Changing a nanobody against YciH, one design at a time

The target is the stress response translation initiation inhibitor YciH from Candidatus Thermoplasmatota.

Target sequence: MFIKIYVDVRRYGKKVTIIDGFDPKLVDLEEIAKMLKKKVAAGGTVKNGRIEIQGDHREKIAKILEDMGYTVEVL

Starting nanobody, the first running best: EVQLQASGGGLVQAGGSLRLSCAASRSIDDDTVFGWYRQAPGKQRELVASILGSVFRFYPDSVKGRFAISRDNAENTVYLQMNSLKPEDTAVYYCNTRKGRRKQFWGQGTQVTVSS

In silico complex, binder last:
């Protein structure tokens, strides 16, 4: 399972970390988002089957997911 | 330092089930990734399940749908439920934490032997 992590730049230059590639039929995206928000101490949501975390947390989230055993591509 | 002790292995027929336990020497943080690993003779140690917190889990395709990891914070214990066991699951099973690169002393594992 390949997980992609990238940053989307929003209004006023604010960065949002996007985590894409989880299958919502196999995992609970809201629970994953909850754990990631806690680990990086940031706000976020689930939108359009993707997890959005405020700020640029690509490297920390990639390490968490890699430690879990996921294959992660940071873009 | 947390000490982790794996137990619950044994001999089981193909198609059978086993439940492994990984007891921790003290309270375990919800922000620590725990993993179950296995190593068959002549093979590299491989991850077969991981859990972060109480609900965020990973399984490789080789065991997905057959193995289930869970944790019990009150007992400081992480479990691996293994169902529909195959002879290919024969290995020594270990538990460890994944705090980045710090996973060096694995201790003793628990032997699982699945006969055809």

Both chains are numbered sequentially from their first residue, not by an antibody scheme. Every structure and every ranking described here was computed by a model; none was measured in a laboratory.

The first design made the swap R98F in the binder's third CDR loop. It came out level with the starting nanobody in the prediction, so the start remained the running best. R98 had used its side chain to hydrogen-bond to the backbone of the target's D67 and had rested against that residue. F98 made no lasting contact with the target. The likely reading is that the arginine's contact, though real in the model, added little to predicted affinity.

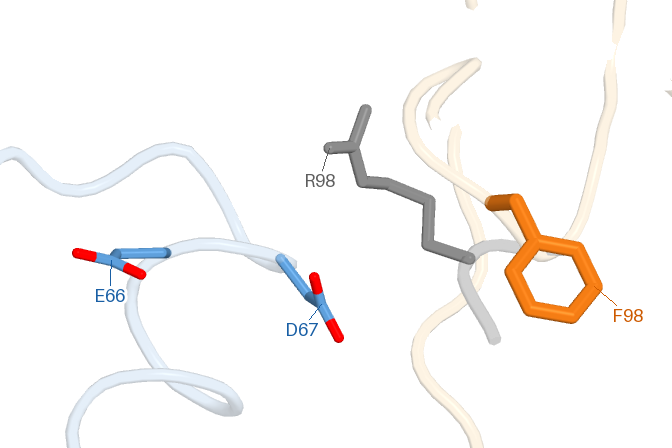
Close-up of R98F near the target's E66 and D67, with the old side chain in gray, the new one in orange and the target's residues in blue. The close-ups each come from a single predicted structure, whose polar contacts are dashed; a bond that most other predictions lack is treated as absent in the text.

Next came D30S, in the first CDR loop. The prediction put it on a par with the running best, which was kept. D30 had sat at the fringe of the interface, only just reaching the target's M35 and K38, and S30 had no steady contact at all. A residue with so little to lose probably had little influence either way, even with a lysine nearby to attract its negative charge.

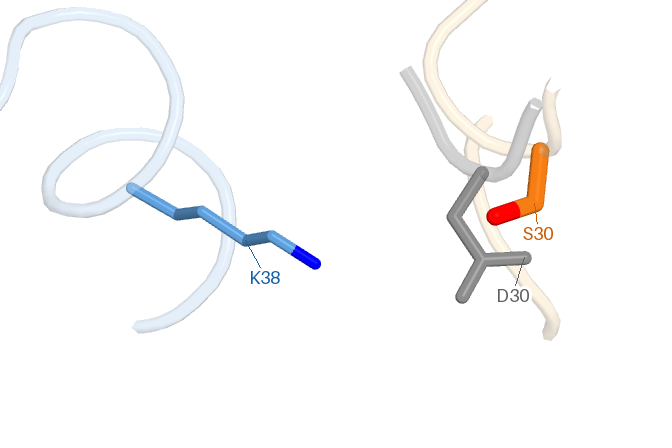
Close-up of D30S near the target's K38.

The third design carried F56Y, in the second CDR loop. It was far inferior by the score, and the running best was unchanged. F56 had been in contact with the target's F22, I32, L65, M68 and Y70, a largely greasy group. With Y56 the model no longer settled on a binding arrangement it could trust. Tyrosine is phenylalanine plus a hydroxyl, so the probable problem is a polar group placed among oily neighbors.

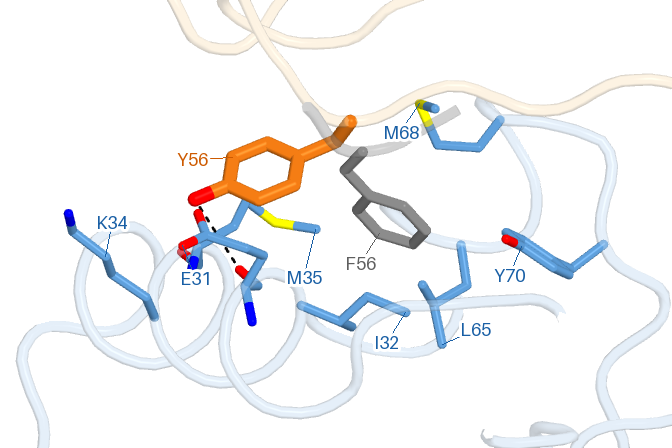
Close-up of F56Y among the target's E31, I32, K34, M35, L65, M68 and Y70.

F58L followed, also in the second CDR loop. This design was expected to be a weaker binder than the running best, and it was set aside. F58 had lain against the target's M68, G69 and Y70; L58 kept all three neighbors and added M1. Elsewhere, the binder's D31 gained a salt bridge with the target's K39, but the backbone hydrogen bonds from D31 to K39 and from R57 to Y70 disappeared. Leucine lacks an aromatic ring, which may make it a poorer partner for this surface even when it touches the same residues.

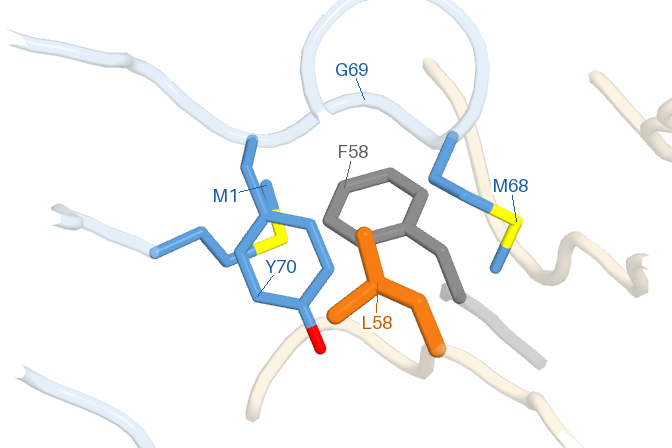
Close-up of F58L near the target's M1, M68, G69 and Y70.

The next swap was G53N, again in the second CDR loop. It came out behind the running best in the prediction and was not carried forward. G53 had only grazed the target's M35, whereas N53 sat firmly against it, and the binder's L52 and F56 picked up contacts with K39 and M35. In exchange, the backbone hydrogen bonds from D31 to K39 and from R57 to Y70 were lost. A polar side chain against a greasy methionine is a weak gain, and it may not have repaid those losses.

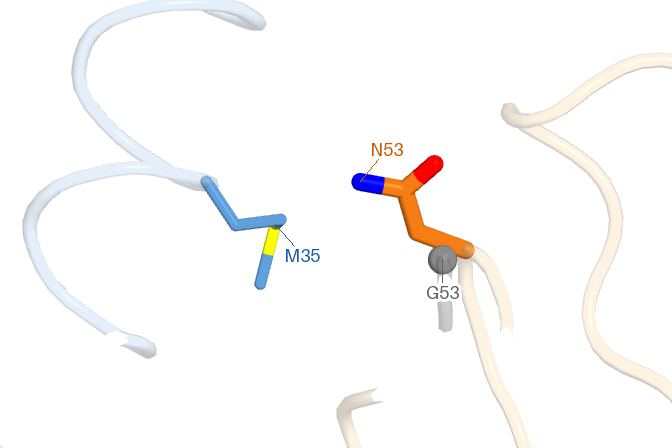
Close-up of G53N near the target's M35.

D31M changed the first CDR loop. The score made it far inferior, so the running best stood. D31 had hydrogen-bonded to the target's K39 through its backbone while its side chain rested on the same lysine. With M31, the model gave no binding arrangement worth relying on. Methionine is oily and offers nothing polar to a charged lysine, which could explain part of the fall.

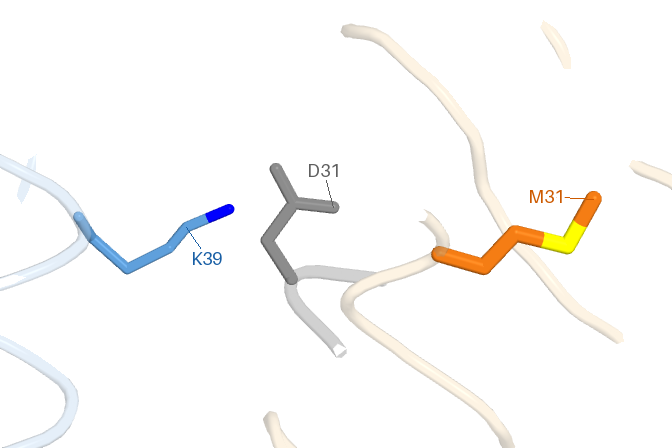
Close-up of D31M near the target's K39, with the variant laid onto the earlier design's pose.

V55T came next, in the second CDR loop. It was expected to bind about as well as the running best, which therefore stayed in place. V55 had leaned on the target's E31, and T55 only brushed it. The two side chains are close in size, and the contact lies beside a single acidic residue, so this position probably contributes little.

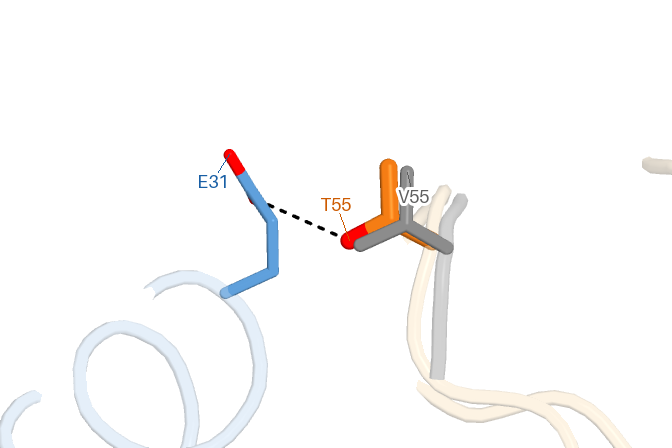
Close-up of V55T near the target's E31.

With R98H, the third CDR loop was changed at position 98 again. The prediction could not separate this design from the running best, and no change was kept. H98 still rested on the target's D67, but the arginine's hydrogen bond to that residue's backbone was gone. As with F98, losing that bond cost nothing noticeable in the model, which suggests that it was not essential.

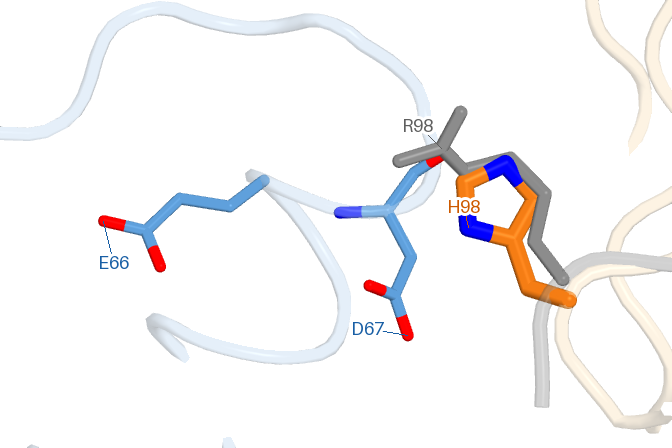
Close-up of R98H near the target's E66 and D67.

The following design combined D31S + F56I + G100H, one swap in each CDR loop. Together they were expected to reduce affinity greatly, and the running best was retained. The binder's D31 had been in contact with the target's K39, F56 had sat among F22, I32, L65, M68 and Y70, and G100 had just reached K63 and D67. No trustworthy arrangement remained for the triple variant. Isoleucine is oily but not aromatic, so the loss of the ring at 56 is one plausible cause, though the design cannot show which swap did the harm.

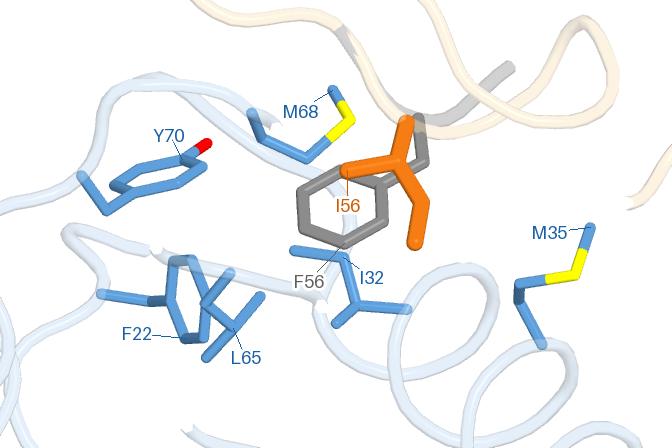
Close-up of F56I among the target's F22, I32, M35, L65, M68 and Y70.

Another triple design joined D31E + F58L + G100K. By the score it was inferior to the running best, which was kept. The binder's E31 retained the backbone hydrogen bond to the target's K39 but no longer rested on it. L58 still touched M68, G69 and Y70, K100 made no steady contact, and the backbone hydrogen bond from R57 to Y70 was lost. F58L alone had also ranked lower and had lost that same bond, so it may account for some of this result, but the shares of the three swaps remain unknown.

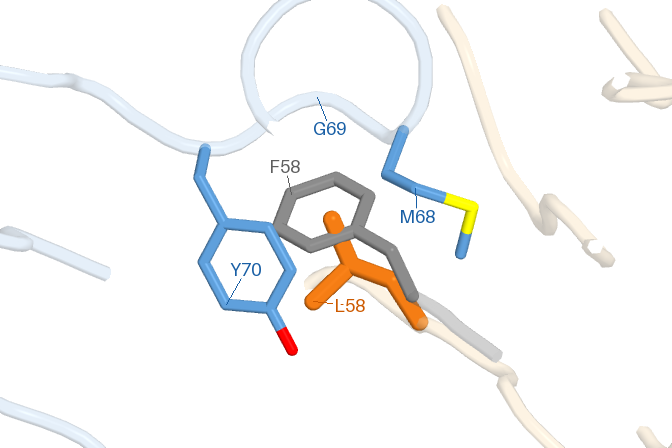
Close-up of F58L near the target's M68, G69 and Y70.

Then came V33L + V55A + R98S, spread over the three CDR loops. This design came out ahead in the prediction and became the new running best. L33 kept V33's contacts with the target's D67 and M68. A55 merely brushed E31, and S98 let go of D67. The binder's L52 gained contact with K39, while D31 stopped resting on that lysine. Other swaps at 55 and 98 had been neutral, so the larger oily side chain at 33 may have helped, but no design tested it alone.

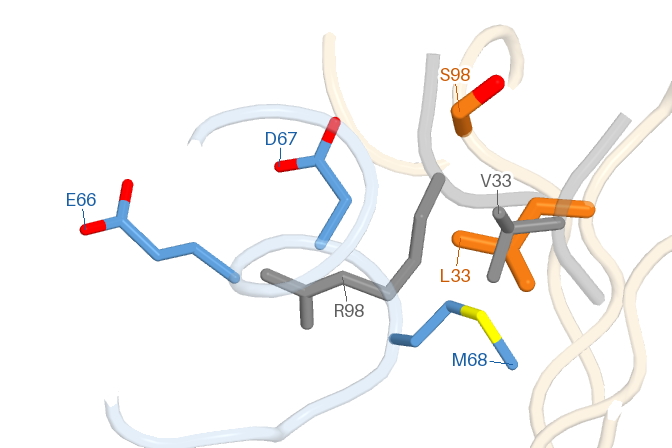
Close-up of V33L and R98S near the target's E66, D67 and M68.

On that new background, L52M was tried in the second CDR loop. It ranked level with the running best, which was left as it was. L52 had touched the target's M35, K39 and M68; M52 kept these and added I64, and the binder's D31 again rested on K38 and K39. Leucine and methionine are both oily and of similar size, which fits a result with no clear preference.

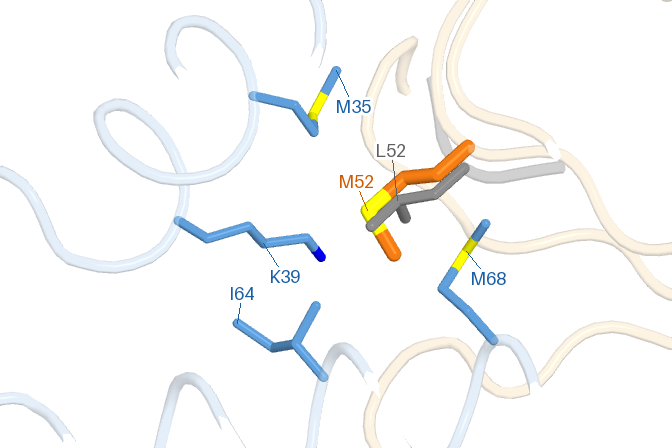
Close-up of L52M near the target's M35, K39, I64 and M68.

L33I revisited the first CDR loop. It was expected to be a stronger binder than the running best, and it took that place. I33 touched the same target residues as L33, D67 and M68. Around it, the binder's D31 rested on K39 once more, and the side chain of R101 formed a hydrogen bond to the backbone of D67. Since leucine and isoleucine are equally oily, the difference may lie in side-chain shape and in these neighboring contacts.

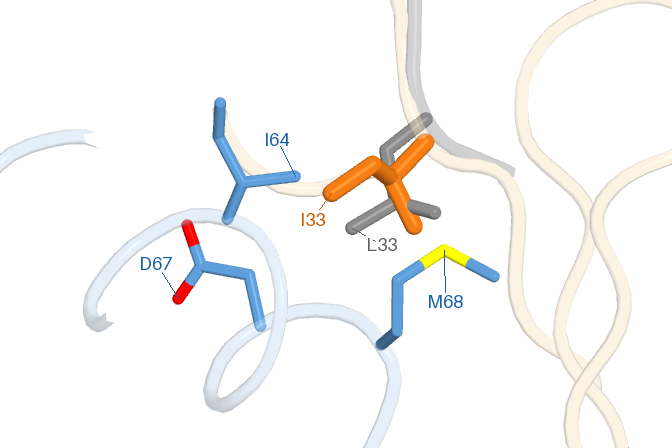
Close-up of L33I near the target's I64, D67 and M68.

D31A was the next swap in the first CDR loop. It fell far behind in the prediction, and the design with I33 remained the running best. A31 made no steady contact with the target, so both the backbone hydrogen bond to K39 and the packing against it were lost. The whole binder shifted in the model, and R101 lost its salt bridge and its hydrogen bond to D67. Alanine is small and has no polar group to offer a lysine, which probably weakened this anchor.

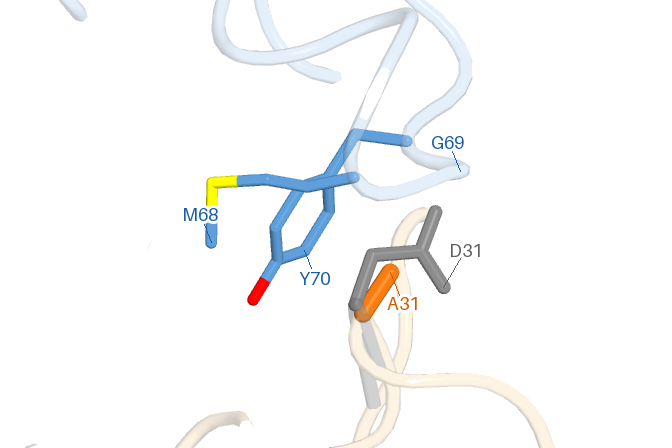
Close-up of D31A with the old binder laid onto the new pose, showing the target's M68, G69 and Y70.

D31T tested the same position. This swap was expected to enhance affinity, and its design became the running best. T31 kept the backbone hydrogen bond to the target's K39 and rested on both K38 and K39. The binder's R102 gained contact with K63, although I33 moved off D67 and R101 lost its hydrogen bond to that residue's backbone. Threonine has no charge, so a negative charge does not seem to be required here; a compact side chain with some polarity may be enough.

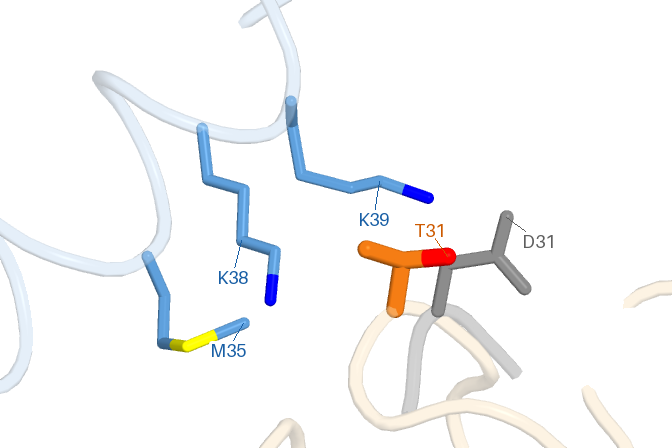
Close-up of D31T near the target's M35, K38 and K39.

S50Y changed the second CDR loop. By the score it was far inferior to the running best, which did not change. The side chain of S50 had hydrogen-bonded to the backbone of the target's M68 and rested against that residue. With Y50, no dependable binding arrangement emerged. Tyrosine is much bulkier than serine, so crowding at a close contact is the likeliest explanation.

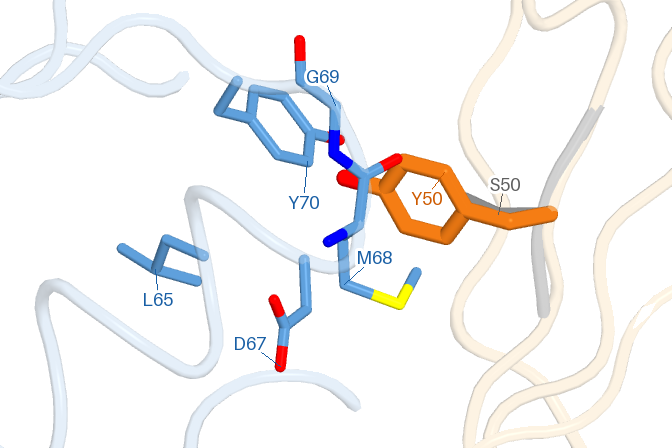
Close-up of S50Y near the target's L65, D67, M68, G69 and Y70, with the variant laid onto the earlier design's pose.

I33M returned to the first CDR loop. It came out behind in the prediction, and I33 was kept. I33 had touched only the target's M68, while M33 reached I64, D67 and M68. Even so, the binder's T31 no longer rested on K39, and R102 moved away from K63, which also eased the closeness of two positive charges. Methionine is longer and more flexible than isoleucine, so its extra reach may have come at the expense of a settled fit.

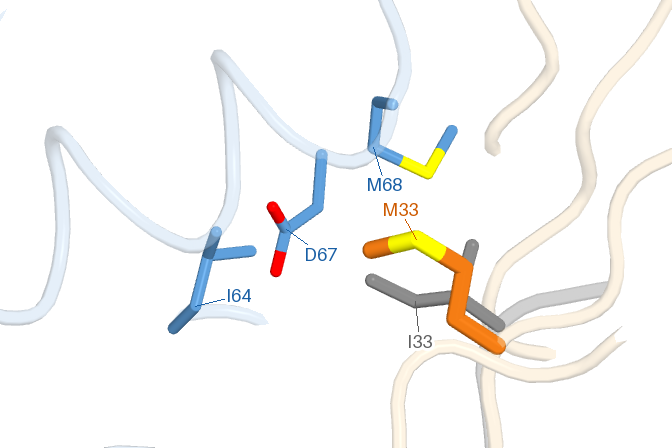
Close-up of I33M near the target's I64, D67 and M68.

Last came I51V + G53L + R101S, two swaps in the second CDR loop and one in the third. The trio was expected to reduce affinity greatly, leaving the running best in place. V51 grazed the target's M68 just as I51 had, and L53 settled onto M35. S101 made no steady contact, whereas R101 had formed a salt bridge with D67. T31 also stopped resting on K39, and R102 lost its contact with K63. Losing the attraction between opposite charges at 101 is a reasonable suspect, but the swaps were never separated.

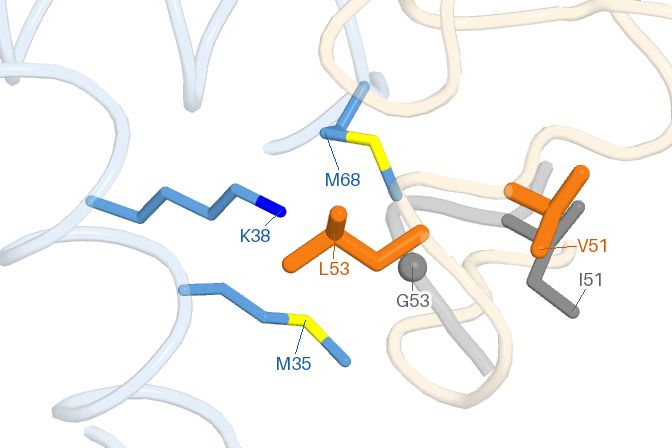
Close-up of G53L and I51V near the target's M35, K38 and M68.

The overall best was therefore the design that D31T produced. It differs from the start by D31T, V33I, V55A and R98S, and it ranked far ahead of the start in the prediction, with a confidently modelled interface.

Best design: EVQLQASGGGLVQAGGSLRLSCAASRSIDDTTIFGWYRQAPGKQRELVASILGSAFRFYPDSVKGRFAISRDNAENTVYLQMNSLKPEDTAVYYCNTSKGRRKQFWGQGTQVTVSS

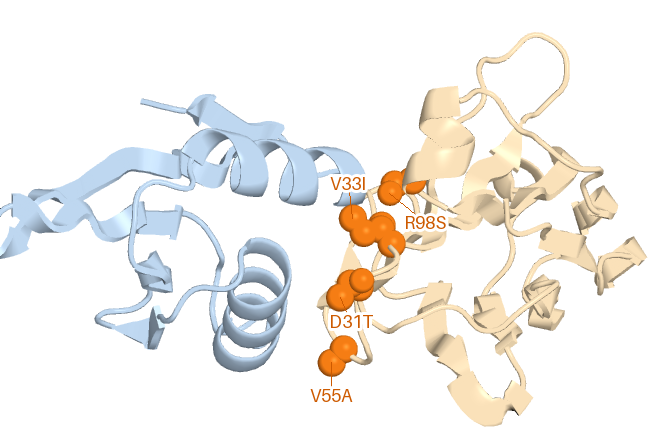
The whole final complex, with the target in pale blue, the binder in pale orange and the side chains that differ from the start as orange spheres.

What the predictions favor for this target begins with the second CDR loop. Position 56 wants phenylalanine, set among the target's F22, I32, L65, M68 and Y70: adding a hydroxyl was predicted to be very costly, and isoleucine appeared only in a failed triple. Position 58 also favors phenylalanine over leucine, against M68, G69 and Y70. Position 50 suits a small serine that can hydrogen-bond to the backbone of M68, and bulky tyrosine is best avoided there. Position 52 accepts either leucine or methionine. Glycine is the safer choice at 53, since asparagine ranked lower and leucine appeared only in a poor triple.

In the first CDR loop, position 31 faces the lysines K38 and K39. Threonine was favored there over aspartate, while methionine and alanine did badly; serine and glutamate were tried only alongside other swaps, so their own effects are unknown. Position 33 favors isoleucine over leucine or methionine beside M68, although isoleucine was never compared directly with the original valine.

In the third CDR loop, the best design keeps arginine at 101 and 102, both in salt bridges with the target's D67. The case for R101 is suggestive rather than settled, because its loss was tested only within a triple, and R102 was never changed. Positions 30, 55 and 98 look tolerant, so they are poor places to expect large predicted gains. The broader lesson is that more contacts did not reliably mean a better ranking: F58L, G53N and I33M all gained neighbors at the changed position and still ranked lower. A new contact is worth judging together with what the rest of the interface gives up for it.